User: The target is a bacterial DUF3617 domain-containing protein.

Target sequence: MSMMKIAAKLSVALLVTIPVNSVFAGGHMKGWEATGTQIPISSETVTGKTGSITHMKSTDIWDYSKAPEGMPRVVKATCHNTVVTNSGGSMLGGIGVCESVDPNGDVSLFYGTFGKDGVYSATMAQGTGVYEKYVGLEITGGFIGQLPDGSGIYHMTPK

Starting minibinder: MRRRSPELERALQRVREREERYFGPEGRPSDPDDAERLLEALRALMAAKMRDMGYSDEEIDEVLR

Predicted structure:
């Protein structure tokens, strides 16, 4: 069985998720739906006897076309992710922290975790300007697709 | 030296240029058209990376849909 089949299955699962989330927009949406593109800056994997730890720094670009009115259309974030995988290559969990800067100089900070299924859950822990009233916002989501170099596209919705 | 396809090299440069225009030195408002151009460049970058990795056009369309 090849690792390429696993990547393809992740792509298929994401397609099913997106339409369902759009249908439920009124129930879980406070207007904070976003798509992100992750572009790795650096990555280091430390491999031990029982698994591996990967540290990745990335530039993430967030499309806020479906965020609340008044938000900039596109936001740039610097993200730091640390994920743990077992010897078989399965994710055990991780943490991810992102600080965003928008074109107006406003800043937001998200703290979050990755679960075993690769689902990311985070909270806006800090925010300036337009983000101040959204401190405490909780989001969840995951990759639409992710490449072997860590590049990927993901979708986030409010909890 | 990195051995990237010309398509990937152009896509990387385009993302950098459009990112600099949209986020670049302050003093002017962000243009909605520049945001759309940046997002289009990011999709092209992902497609170029996937082609360099040997993904088919169908697999690329599935990810970028």
């Amino acid at each position: 069985m090849s690792m390429m089949k696993i990547a393809a299955k992740l792509s298929v699962a994401l397609l099913v998720t997106i339409p369902v989330n759009s249908v439920f927009a009124g129930g879980h949406m406070k207007g904070w739906e976003a798509t992100g593109t992750q572009i790795p800056i650096s990555s280091e994997t430390v491999t031990g006897k029982t698994g591996s730890i990967t540290h990745m720094k990335s530039t993430d670009i967030w499309d806020y076309s479906k965020a609340p009115e008044g938000m900039p259309r596109v936001v740039k974030a610097t993200c730091h992710n640390t994920v743990v995988t077992n010897s078989g290559g399965s994710m055990l969990g991780g943490i991810g922290v992102c600080e965003s800067v928008d074109p107006n100089g406003d800043v937001s900070l998200f703290y979050g975790t990755f679960g075993k299924d690769g689902v990311y859950s985070a909270t806006m822990a800090q925010g300036t300007g337009v983000y101040e009233k959204y401190v405490g916002l909780e989001i969840t989501g995951g990759f639409i697709g992710q490449l072997p170099d860590g590049s990927g596209i993901y979708h986030m919705t409010p909890k | 030296m990195r051995r990237r396809s010309p398509e990937l090299e152009r896509a990387l440069q385009r993302v950098r240029e459009r990112e600099e225009r949209y986020f670049g030195p302050e003093g002017r408002p962000s243009d909605p058209d520049d945001a759309e151009r940046l997002l289009e460049a990011l999709r092209a970058l992902m497609a170029a990376k996937m082609r360099d990795m040997g993904y088919s056009d169908e697999e690329i369309d599935e990810v970028l849909r």

Advisor: All structures and outcomes here come from comparing computed interfaces, not from measurements.

User: With the starting design as the template, is E36L plus K49A good or bad for binding?

Advisor: Very bad, by prediction. The binder gives up E36's salt bridge to target R73, along with K49's salt bridge to target D149 and hydrogen bond to S151. No reliable pose emerges, and neither mutation can be blamed alone.

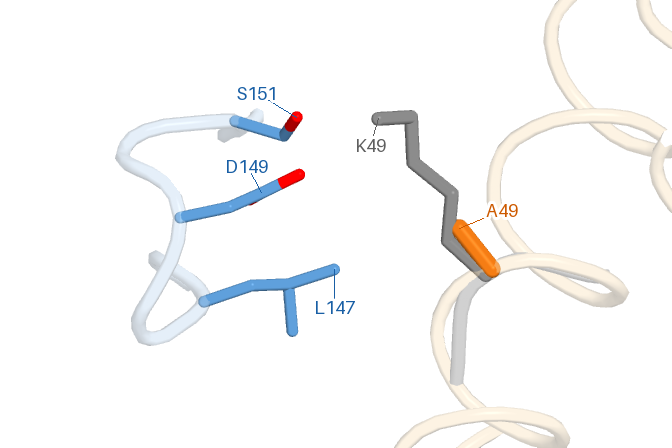
K49A overlaid on the template's pose near target L147, D149 and S151, with the old side chain gray, the new one orange and target residues blue. Each close-up shows one of several predicted models, with close polar atoms joined by dashes; some don't hold up in repeat predictions, and the text doesn't count them.

User: Would Y22F with L39S strengthen the binder's grip?

Advisor: No, the predicted grip is far weaker, with no dependable placement. Binder Y22 lies against target V74 and P103, hydrogen bonding to V74's backbone, while L39 touches target D63 and V74. Phenylalanine lacks the hydroxyl, and serine probably offers V74 too little nonpolar surface.

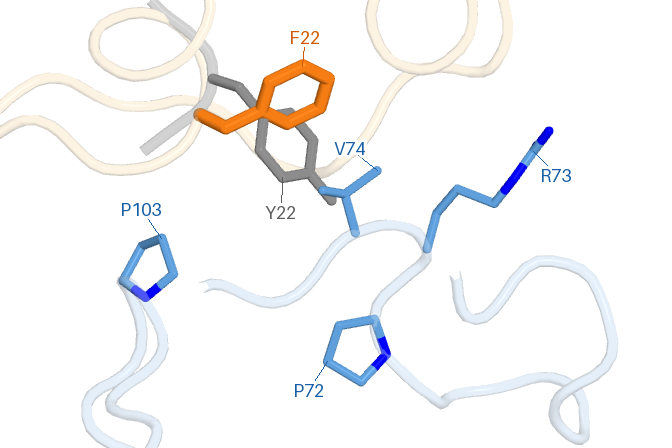
Y22F beside target P72, R73, V74 and P103.

User: Does Y22F with M46R improve binding?

Advisor: No, modelled binding is much worse, and the pose is uncertain. Binder M46 nestles among target T37, L147, S151, G152 and I153. A long, charged arginine may fit this uncharged patch poorly, though Y22F could also be responsible.

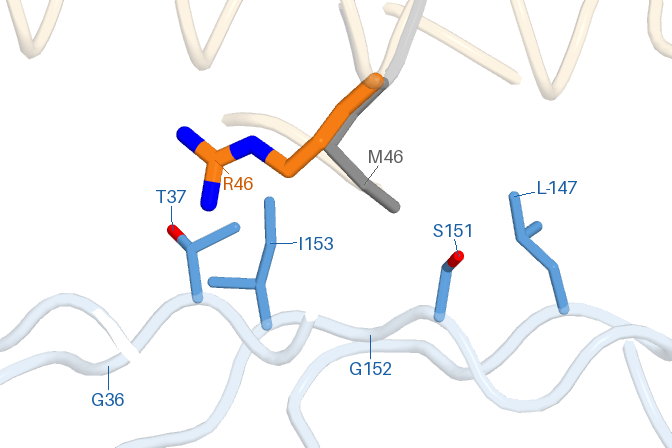
M46R overlaid on the template's pose near target T37, L147 and I153.

User: Good or bad for binding: A35W with V63K?

Advisor: Predicted to be very bad. Binder A35 sits against target R73, and V63 grazes target I144, G145 and I153. Tryptophan may crowd its site while lysine brings charge near nonpolar residues, but there is no trustworthy pose to check.

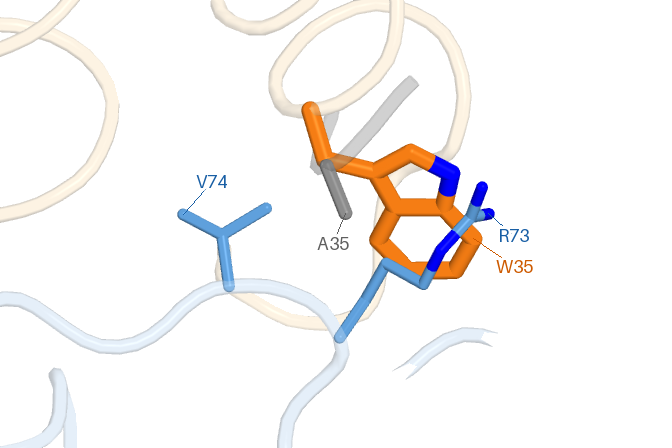
A35W beside target R73 and V74.

User: Would A35E with K49M tighten the grip?

Advisor: Yes, predicted binding strengthens, and this variant becomes the template. E35 keeps touching target R73 and adds a salt bridge to it. M49 trades lysine's polar bonds for packing on target T37 and G152. The binder shifts: its R4 now pairs with target D149 and its L12 meets target I39, while its Y22 loses the hydrogen bond. Either mutation could drive the gain.

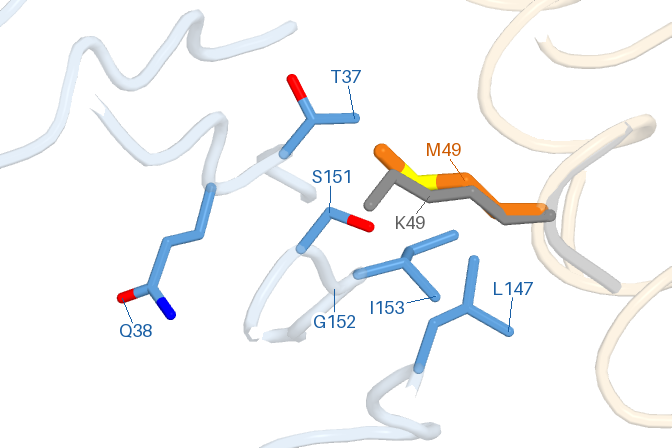
K49M near target T37, S151 and G152, with the old binder overlaid on the new pose.

User: Does E35A with M46Q improve binding?

Advisor: No, the prediction is roughly neutral, so the template stays. A35 loses the salt bridge to target R73. Q46 exchanges packing on target T35 through T37 for a hydrogen bond to T37, still touching I153. The pose shifts and binder Y22 regains its hydrogen bond, so gains may offset losses.

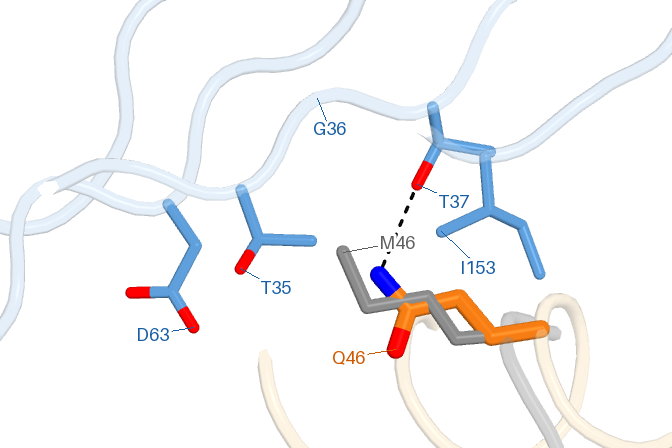
M46Q beside target T35, G36, T37 and I153.

User: Are Y55F, I60M and L64K together good or bad?

Advisor: Bad for predicted binding. F55 touches target I144 but lacks the hydroxyl for tyrosine's hydrogen bond to that backbone. Neither M60 nor K64 holds a lasting contact, and binder R43 loses its salt bridge to target D63.

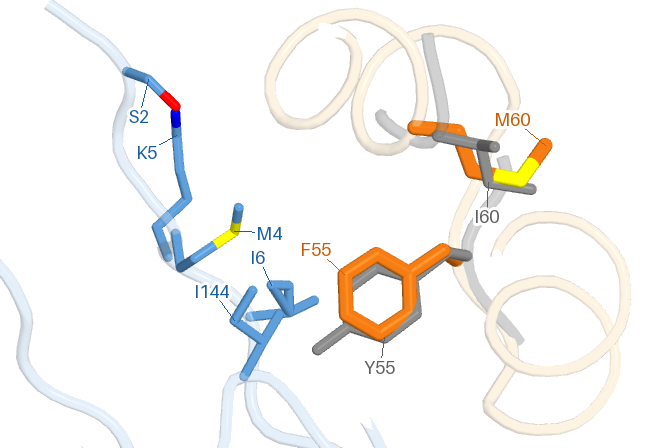
Y55F and I60M with target M4, I6 and I144.

User: Would L39A with L45P strengthen the hold?

Advisor: No, the modelled hold weakens sharply, leaving no credible pose. Binder L39 covers target R73 and V74, and L45 covers target T37 and I39. Alanine has less reach, and proline probably disrupts the binder's second helix.

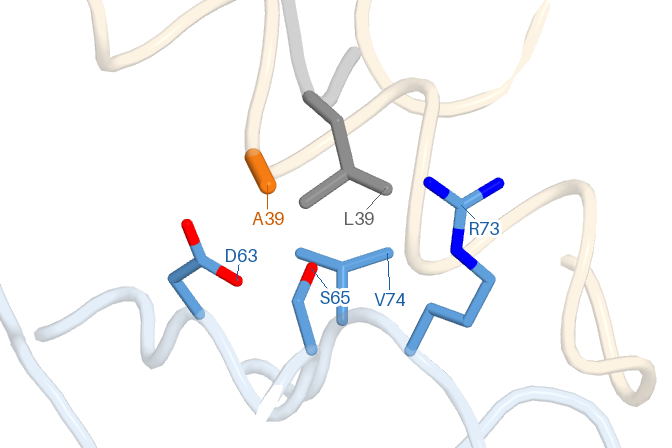
L39A overlaid on the template's pose near target D63, R73 and V74.

User: Does M50I with D52F improve binding?

Advisor: No, computed binding is worse. Binder residue 50 moves from target I153 to I144, while F52 touches target L147 as aspartate does. The pose shifts, separating binder L12 from target I39 and binder L42 from target D63, which may outweigh new packing elsewhere.

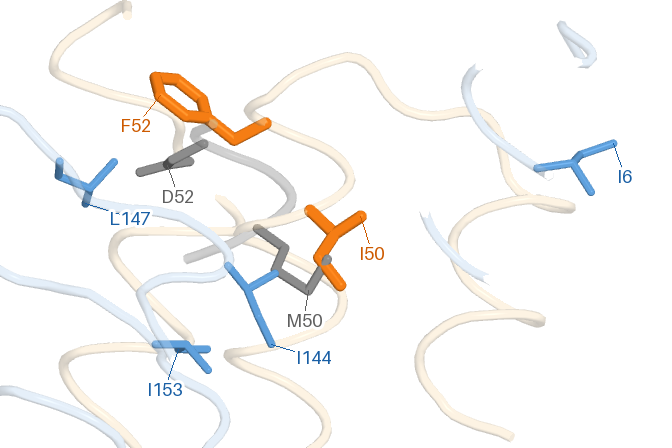
M50I and D52F with target I144, L147 and I153.

User: Good or bad: M49F with D52K?

Advisor: Bad, the prediction says. F49 leaves target T37 and spreads over G145 through L147, G152 and I153, while K52 lets go of target L147. The ring may be what shifts the binder, whose L42 also loses target T37.

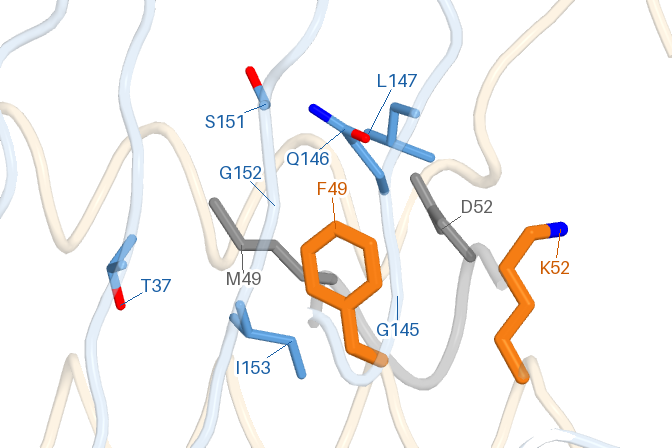
M49F and D52K with target T37, L147, G152 and I153.

User: Would E9Q, E19F and L42A strengthen the grip?

Advisor: No, the expected grip is far weaker, with no clear docking position. Binder E9 has no regular contact to lose, but E19F removes a salt bridge to target K76, and L42A trims a side chain resting on target T37, I61 and D63. Those are the likelier causes.

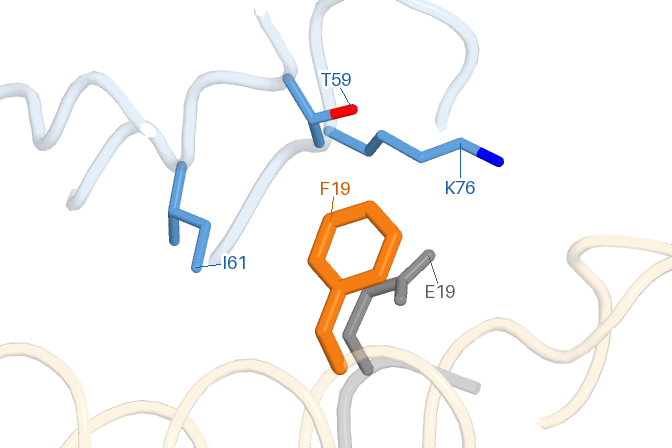
E19F beside target T59, I61 and K76.

User: Do Y22F, E35Y and M49S improve binding?

Advisor: No, predicted binding is far worse, and the pose is unresolved. Y35 cannot keep the salt bridge to target R73, and S49 is probably too short to cover target T37 and G152. Y22F again accompanies a large drop, though never alone.

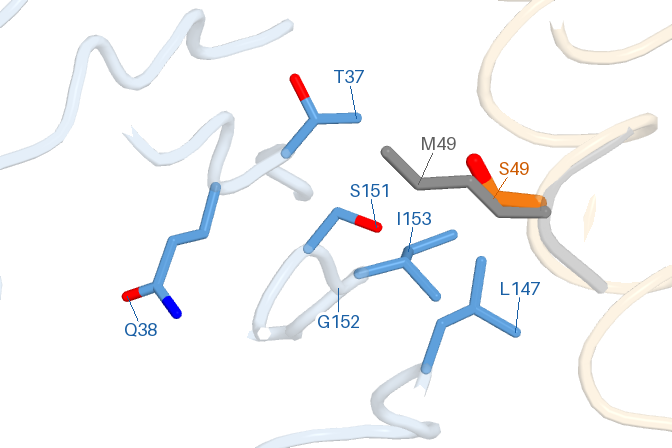
M49S overlaid on the template's pose near target T37 and G152.

User: Good or bad for binding: R28K, L42R and E59R?

Advisor: Neither, as modelled, so the template stays. R42 keeps leucine's packing on target T37 and I61, adding hydrogen bonds to T35 and I61 and a salt bridge to D63. Binder R43 loses its own bridge to D63, suggesting an even trade. K28 and R59 have no stable target partners.

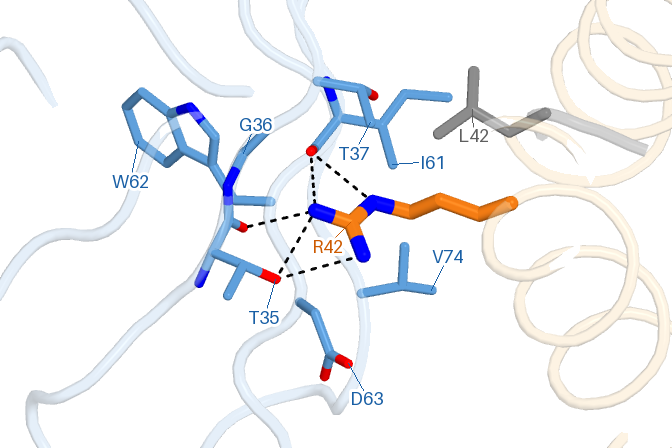
L42R among target T35, T37, I61 and D63.

User: Would E19D with M50I tighten the hold?

Advisor: No, the predicted hold weakens. The shorter D19 still pairs with target K76 but no longer reaches I61. I50 stays on target I153, while binder Y55 loses its hydrogen bond to target I144. Both variants carrying M50I fare worse, hinting that branching fits poorly there.

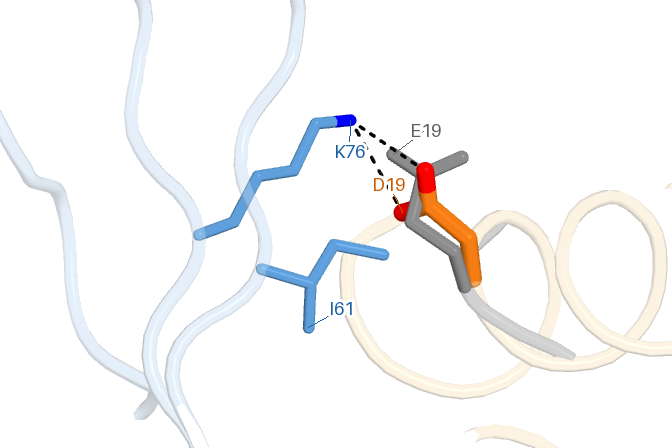
E19D beside target I61 and K76.

User: Do R28Q, L39D and Y55L improve binding?

Advisor: No, computed binding is much worse. D39 replaces packing on target R73 and V74 with a salt bridge to R73, but lies near the like charge of D63, which probably repels it. Binder E36 loses its bridge to target R73, and L55 only brushes target I144, without the hydrogen bond. Binder residue 28 remains uninvolved.

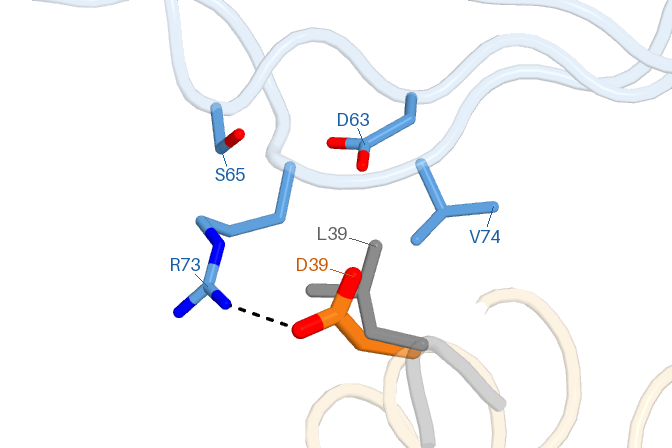
L39D near target D63, R73 and V74.

User: Are S30P, D34E and E36D good or bad?

Advisor: Good for predicted binding, making this the new template. P30 rests on target P103, where serine has no lasting contact, and may also stiffen the binder's loop. D36 preserves the salt bridge to target R73, and E34 has no regular partner. Proline is a plausible cause, though no variant isolates it.

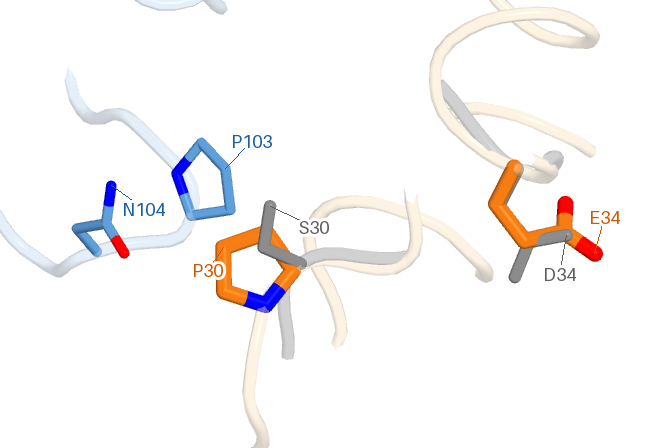
S30P and D34E with target P103 and N104.

User: Would R16Q, P29Q and D33E strengthen the grip?

Advisor: No, predicted binding stays roughly where it is, and the template is kept. None of these binder positions consistently touches the target before or after.

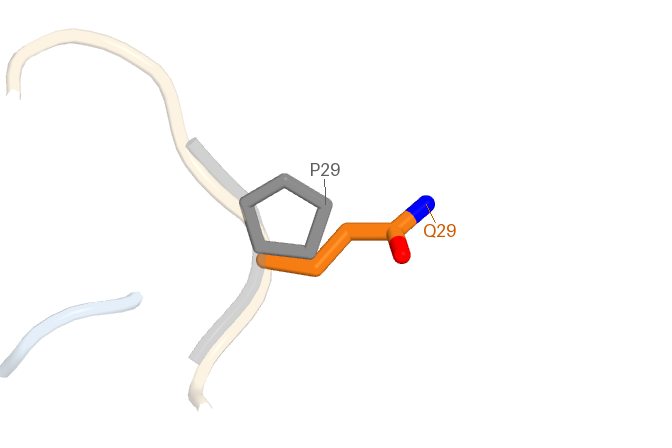
P29Q with the old binder overlaid on the new pose and no target residue close enough to draw.

User: Which design is best overall?

Advisor: The one carrying S30P, D34E, A35E, E36D and K49M, predicted to bind far better than the start, with a confidently modelled interface.

Final sequence: MRRRSPELERALQRVREREERYFGPEGRPPDPDEEDRLLEALRALMAAMMRDMGYSDEEIDEVLR

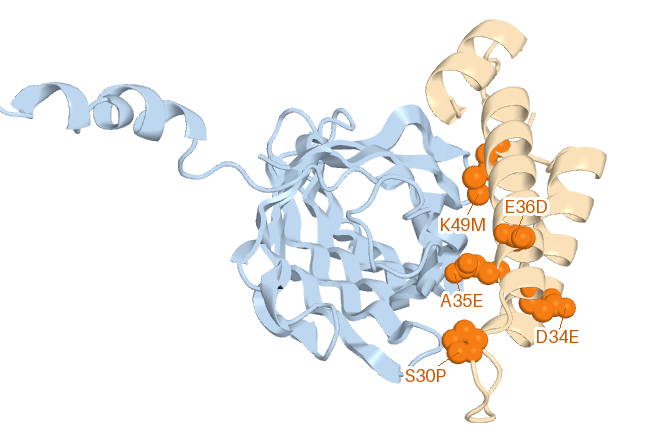
The final complex, with the target pale blue, the binder pale orange and side chains that differ from the start as orange spheres.

User: What does this target want from a binder?

Advisor: The predictions favor a nonpolar helix face bordered by matching charges, though grouped mutations make each preference an inference. Binder L39, L42 and L45 cover target V74, I61 and T37, while flexible methionines at 46, 49, 50 and 53 cover the area around target T37, L147 and I153. Polar residues that find partners, such as binder R42 or Q46, appear tolerated.

Around that face, they favor binder E19 against target K76, acids at 35 and 36 against target R73, and arginines at 4 and 43 against target D149 and D63. Binder Y22, F23 and P30 supply rings around target P103, and Y55 hydrogen bonds to target I144's backbone.

They argue against tiny side chains at binder 39, 42 or 49, aromatics at 35 or 49, arginine at 46, isoleucine at 50, proline within the second helix, an acid beside target D63, and replacing binder E19, Y22 or Y55.